# Design review: a minibinder against a Streptomyces helix-turn-helix regulator

A loop phenylalanine, flanked by an isoleucine and a leucine, was the landmark of this site on the target, a helix-turn-helix transcriptional regulator from Streptomyces. All structures and binding effects described here were computed, and none was measured.

Target sequence: MDESDGGERWPALTAQQQIIATLAADGLTNRQIGERIFLSPHTVNYHLRKVYGALQVASRIELSRIVHLALGAVEAGR

Starting binder, 80 residues: SARRQIAAADRALREIRANPELLEVYKVLAAHPGEATPEQRARAKETFSKLSPEERAKLRRLLGLAGLGEQYDEFEREVN

In the starting model, binder helix 1 ran from target Ile19 and Thr22 to target Phe38. Helix 2 lay against target Ile37, Phe38 and Leu39, and the following loop reached target Ser40, His42, Thr43 and Tyr46. Each round made mutations in the parent, meaning the best design up to that point, and was judged against it.

## Helix 1 and the contacts from target Ile37 to Tyr46

Round 1 looked at I6Q, and the predicted call was no real change in binding. Binder Ile6 had rested on target Ile19 and Thr22, whereas glutamine lay against target Thr22 and Leu23. One patch of contact apparently substituted for another, and the starting design remained the parent.

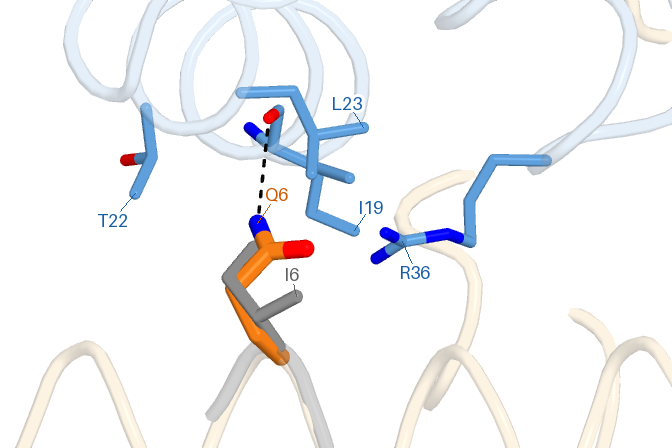
I6Q is shown near target Ile19, Thr22 and Leu23, with the old side chain gray, the new one orange and target residues blue. Dashes in these pictures mark polar contacts in a single prediction; the text goes by what most predictions agree on, which may be fewer bonds.

With A30T and E35Q in round 2, the complex was predicted to be less stable. In the parent, binder Ala30 sat against target Leu39, and binder Glu35 hydrogen-bonded to target Ser40 and Thr43. The variant could not be placed reliably and was dropped. Crowding by the branched threonine and weaker hydrogen bonds from the neutral glutamine were both possible causes.

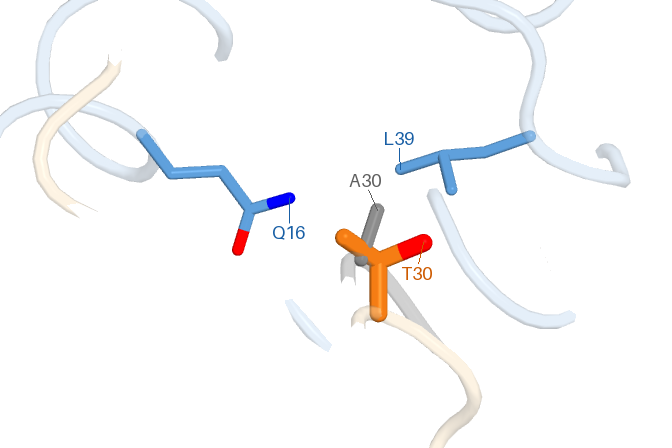
A30T is shown beside target Gln16 and Leu39.

The expectation for R11L, A31N and H32P in round 3 was that they left binding about the same. Binder position 11 made no lasting contact either way. Binder Asn31 gained a hydrogen bond to target Thr43, while Pro32 stayed against target Thr43 and Tyr46 but lacked histidine's hydrogen bond to target His42. Nearby contacts also lapsed, including the bond from binder Glu35 to target Ser40. Gains may have offset losses, and the parent was kept.

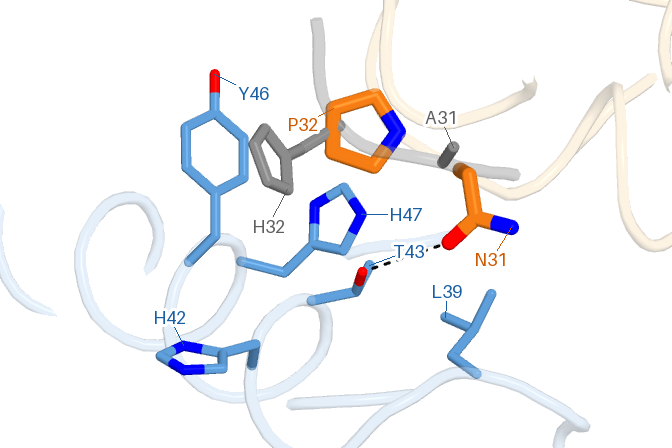
H32P and A31N are shown with target His42, Thr43 and Tyr46.

For K27R and A30V in round 4, the prediction in short was worse binding. Binder Lys27 had only grazed target Phe38, and the variant, which was discarded, had no dependable pose. As in round 2, a branched side chain replaced the alanine facing target Leu39. That hinted at limited room, although neither round tested this position alone.

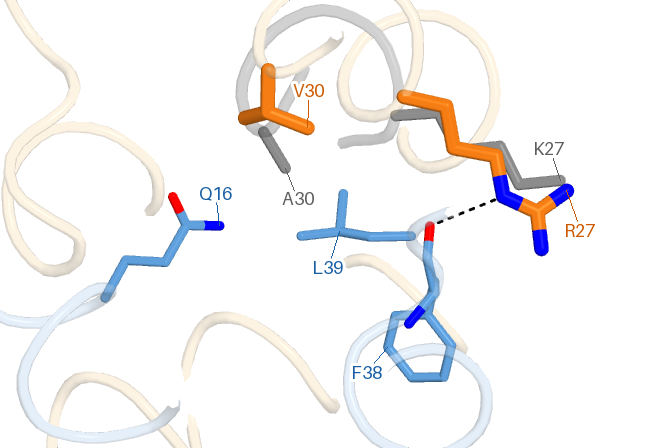
A30V and K27R are shown near target Gln16, Phe38 and Leu39.

Round 5 examined L13Q, A30G and Q71F, which were predicted to reduce binding and were set aside. Binder Leu13 had nestled against target Ile37 and Phe38, Ala30 had met target Leu39, and Gln71 had hardly reached target Gln16. A polar glutamine plausibly suited the greasy Ile37 and Phe38 surface poorly, but no trustworthy pose emerged and the mutations could not be separated.

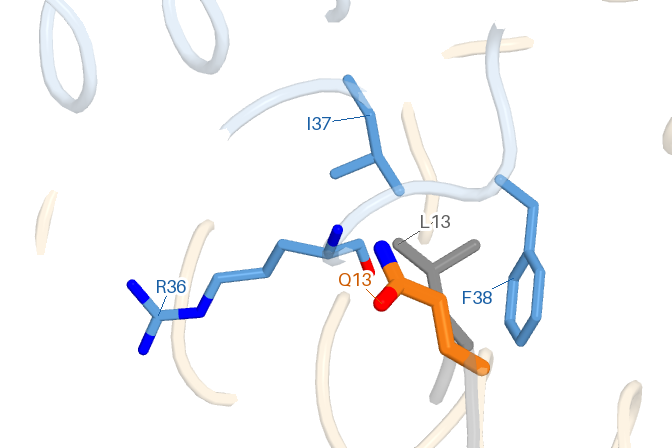
L13Q is shown with target Arg36, Ile37 and Phe38.

## Target Gln16 and the backbone at Phe38

Once the binder acquired A66L in round 6, the modelled complex was more stable. Alanine on binder helix 4 had only brushed target Gln16 and Ile19, whereas the backbone of Leu66 hydrogen-bonded to the backbone of Gln16. Binder Ile6 also traded target Thr22 for Gln18. Since the new bond involved no side chain, leucine probably helped indirectly by changing how the binder sat. This variant became the parent.

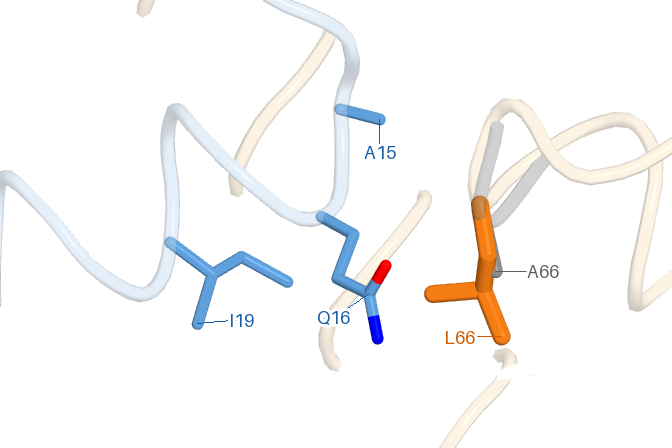
A66L is shown near target Ala15, Gln16 and Ile19, with the old binder laid onto the new pose.

The computed estimate for K27Q and H32M in round 7 was that they strengthened binding. Where lysine had skimmed the target loop, binder Gln27 hydrogen-bonded to the backbone of target Phe38, a natural partner for an amide. Binder Met32 preserved what histidine did in this parent, lying against target His42, Thr43 and Tyr46 with a backbone hydrogen bond to Thr43. Binder Ile6 lost target Ile19. The Gln27 bond was the clearest gain, though its share was not isolated, and both mutations were carried forward.

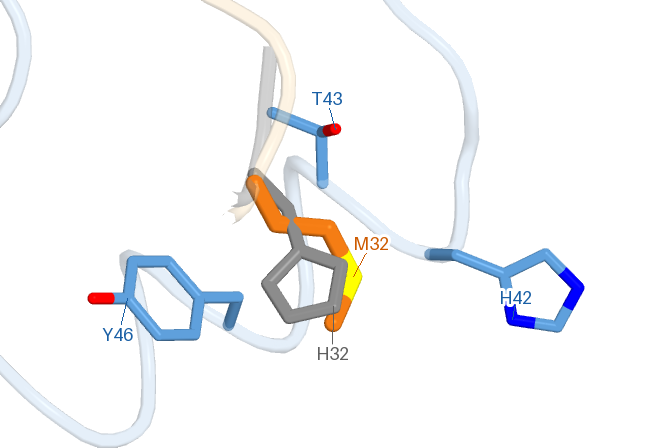
H32M is shown against target His42, Thr43 and Tyr46.

## The start of helix 1 and the helix 4 region

In brief, A2P, D10T and A30G in round 8 gave better predicted binding. Binder Pro2 kept alanine's contact with target Trp10 and added target Val74, both good partners for a nonpolar ring, while binder Ile6 gained target Leu71. Binder Asp10 had already lost its initial salt bridge to target Arg36, so threonine probably sacrificed little. Binder Gly30 touched target Leu39 more lightly than alanine had. All three mutations entered the parent, with the credit undivided.

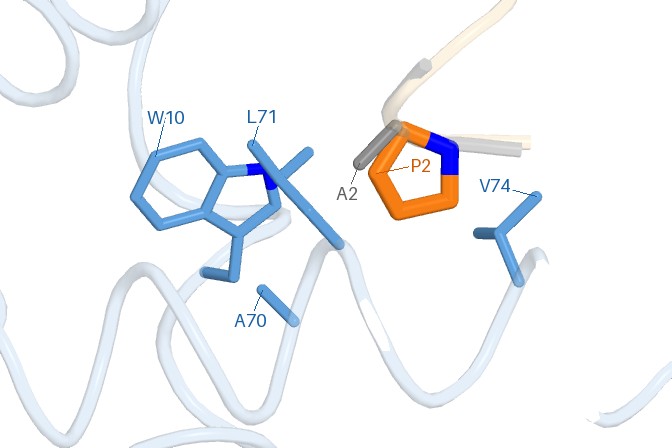
A2P is shown among target Trp10, Ala70, Leu71 and Val74.

Round 9 tested Q5L and L68S, and the predicted call was sharply reduced binding. Binder Leu5 kept glutamine's contact with target Ala15 and added Ile19, while Ser68 gave up a faint touch on target Gln16. Despite some new contacts along helix 1, binder Ile6 left target Gln18 and Leu71, and binder Arg3 lost its hydrogen bond to the Leu71 backbone. The helix seemed to have settled less favorably, and the parent stood.

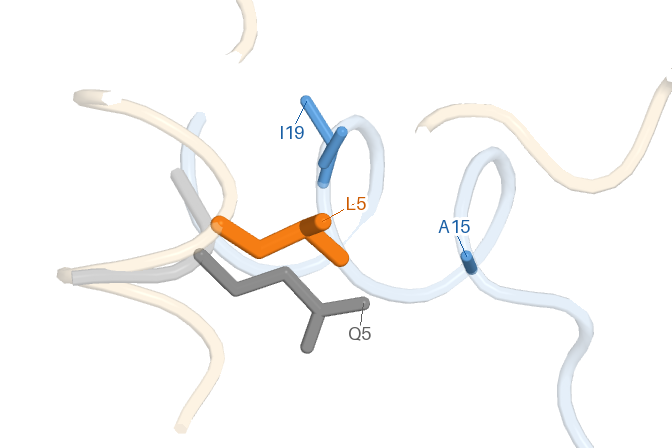
Q5L is shown with target Ala15 and Ile19, with the old binder laid onto the new pose.

Given P2I, M32T and L66W in round 10, the complex was expected to be far less stable. Binder Ile2 exchanged target Val74 for Gln18 and Leu71, which binder Ile6 lost. The shorter Thr32 missed target His42 and the backbone bond to target Thr43. Binder Trp66 spread over target Gln16, Ile19 and Ile37 but lacked the backbone bond to Gln16. Added bulk apparently could not repay these losses, and nothing was kept.

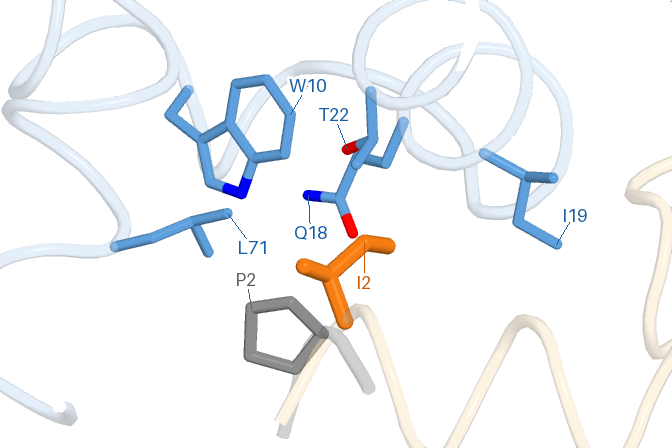
P2I is shown near target Trp10, Gln18 and Leu71, with the old binder laid onto the new pose.

The forecast for Y26E, L65V and L66I in round 11 was that they greatly weakened binding. Binder Tyr26 had hydrogen-bonded to the backbone of target Ile37 and covered target Phe38 and Leu39. Binder Leu65 had grazed target Ala15, next to the Leu66 backbone bond. The rejected variant had no reliable placement, so it could only be inferred that a carboxylate was a poor replacement for the ring on that nonpolar surface.

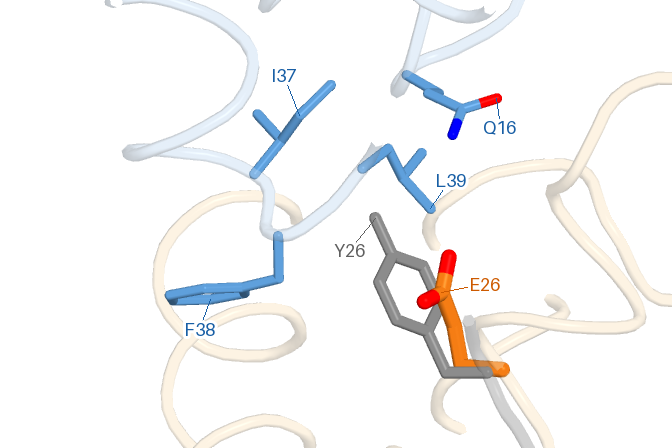
Y26E is shown near target Ile37, Phe38 and Leu39, with the variant laid onto the parent's pose.

For R3V and L23Q in round 12, the prediction came down to worse binding. Binder Arg3 had lain along target Leu71 and Glu75, hydrogen-bonding to the backbone of the first and forming a salt bridge with the second. Valine could make neither bond and touched only target Val74. Binder Gln23 largely withdrew from target Phe38, where leucine had packed. Either loss could have mattered, and the parent was retained.

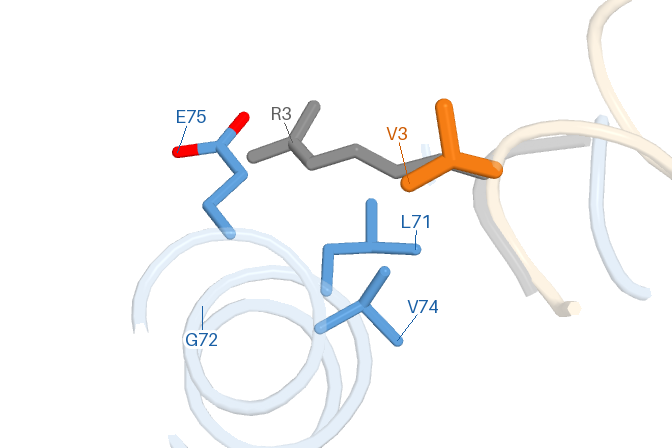
R3V is shown with target Leu71, Val74 and Glu75.

Round 13 looked at I6V, A31M and G67A, which were predicted to reduce binding greatly. The shorter binder Val6 held target Gln18 but lost Leu71, and binder Met31 stayed as peripheral as alanine. Binder Ala67 pressed on target Thr14, which glycine had scarcely met, and the adjacent backbone bond to target Gln16 disappeared. The added methyl may have pushed that segment away. None of these mutations was adopted.

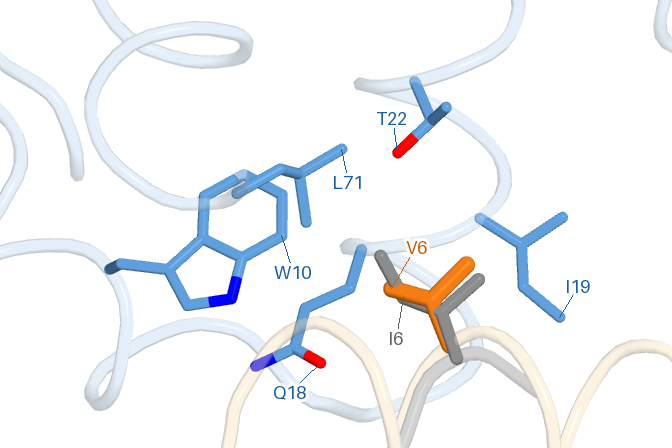
I6V is shown near target Trp10, Gln18 and Leu71.

## The surfaces around target Phe38 and Trp10

With L23V and A31V in round 14, the computed complex was much less stable. Binder Val23 no longer reached target Phe38, while Val31, like alanine, only brushed target Leu39 and Thr43. Binder Gly30 gained backbone hydrogen bonds to target Gln16 and His47, evidently without compensating. Lost cover on Phe38 was a plausible cause, although valine might also have strained the binder's loop. The parent stayed.

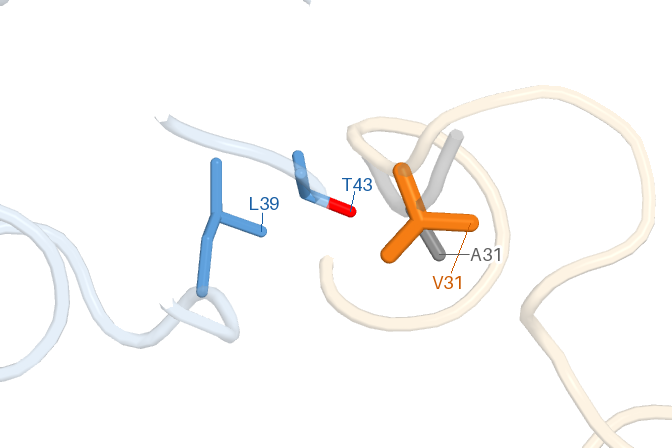
A31V is shown beside target Leu39 and Thr43.

The expectation for R17M and Q27L in round 15 was that they severely weakened binding. Binder Arg17 had lain against target Phe38, and binder Gln27 had bonded to that residue's backbone. A leucine side chain cannot form such a bond, which offered a chemical explanation, but there was no credible pose to confirm it. Both mutations were dropped.

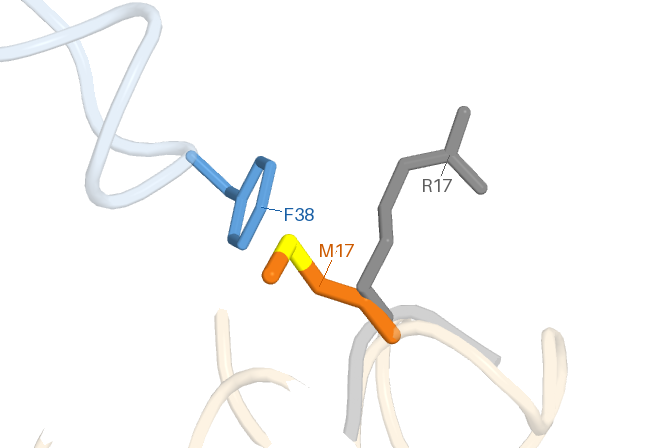
R17M is shown with target Phe38, with the variant laid onto the parent's pose.

The short version for P2I alone, in round 16, was worse predicted binding. Binder Ile2 kept target Trp10 but lost Val74, and binder Ile6 again came away from target Gln18 and Leu71. Proline, which was retained, seemed to seat the start of helix 1 better. The larger decline in round 10 suggested that the other mutations there had added a cost of their own.

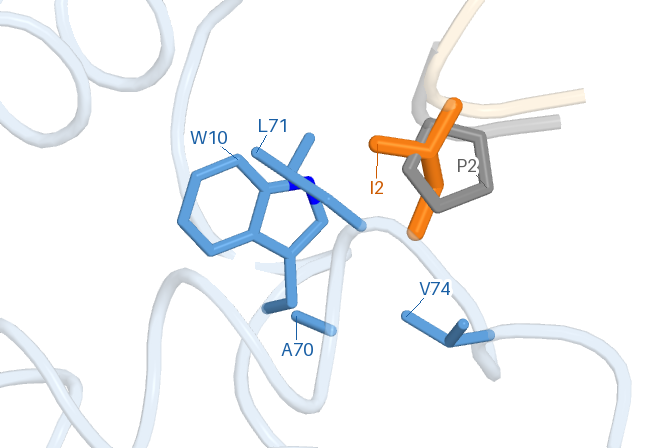
P2I is shown among target Trp10, Ala70, Leu71 and Val74.

Round 17 tested Y26L, and the predicted call was greatly reduced binding. Leucine still touched target Phe38 but lost target Leu39 and the hydrogen bond to the Ile37 backbone. Farther away, binder Arg3 and Ile6 stopped packing against target Leu71. This single mutation implied that hydrophobicity was insufficient without tyrosine's reach and hydroxyl, and Tyr26 stayed.

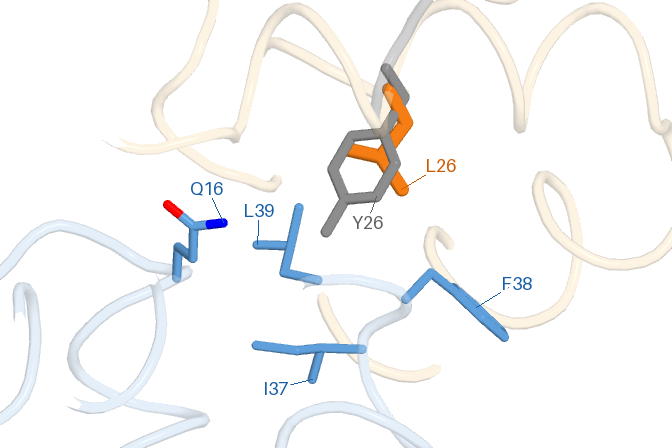
Y26L is shown with target Ile37, Phe38 and Leu39.

## The edges near target Ser40, Phe38 and Gln16

When the binder acquired Q5N and E35Y in round 18, the complex was modelled as about as stable as before. Binder Asn5 left target Ala15 and barely reached Gln18. Binder Tyr35 replaced glutamate's hydrogen bonds to target Ser40 and Thr43 with packing against Ser40 and His42. This edge appeared to accept either chemistry, and the parent was unchanged.

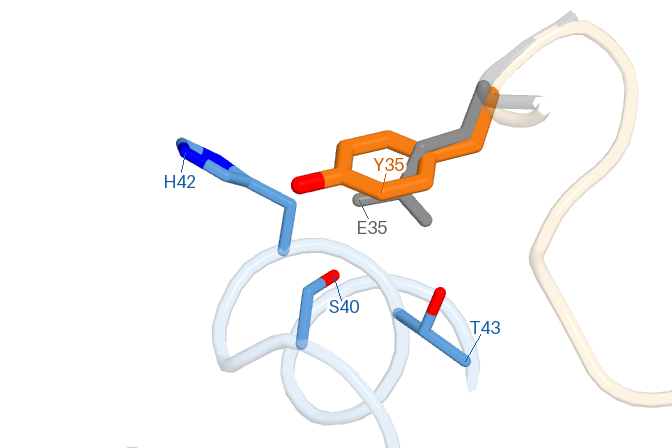
E35Y is shown beside target Ser40, His42 and Thr43.

The computed estimate for R17M, L66P and L68Y in round 19 was that they weakened binding. Binder Met17 lay on target Phe38 as arginine had, pointing tentatively to Q27L as the larger problem in round 15. Binder Pro66 lost the backbone bond to target Gln16, perhaps by distorting helix 4, and Tyr68 made no lasting contact. Binder Leu13 also left Phe38. Contacts gained elsewhere did not appear to compensate, and the variant was set aside.

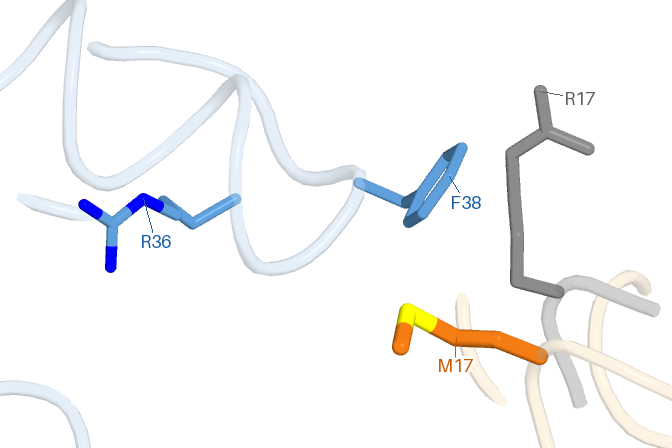
R17M is shown near target Arg36 and Phe38.

## The whole interface

The best design was the parent established in round 8, carrying A2P, D10T, K27Q, A30G, H32M and A66L. It was predicted to bind far better than the starting design.

Final binder: SPRRQIAAATRALREIRANPELLEVYQVLGAMPGEATPEQRARAKETFSKLSPEERAKLRRLLGLLGLGEQYDEFEREVN

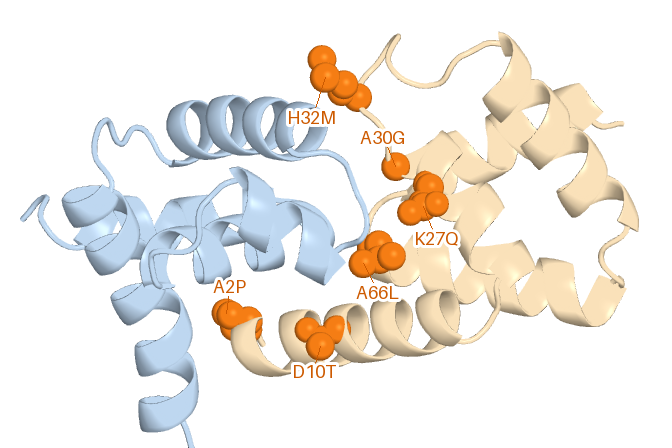
The final complex is shown with the target pale blue, the binder pale orange and the side chains that differ from the start as orange spheres.

The predictions favored a binder that surrounded target Phe38 and hydrogen-bonded to the backbone there. Binder Tyr26 had the most direct support, joined by leucines at 13 and 23, a long side chain at 17 and an amide at 27. At the start of helix 1, they favored binder Pro2 against target Trp10 and Val74, Arg3 paired with target Glu75, and Ile6 reaching target Gln18 and Leu71. Binder Leu66, followed by Gly67, supported the backbone bond to target Gln16. Binder Met32 and Pro33 covered target Tyr46, while position 35 tolerated glutamate or tyrosine.

The changes most clearly disfavored were leucine at binder position 26 and isoleucine at 2. Combined mutations also argued, less firmly, against branched residues at 30, polar residues at 13 or 23, shorter ones at 6 or 23, and nonpolar ones at 3 or 27. Extra hydrophobic contact was not favored where it came with the loss of hydrogen bonds to the target's backbone.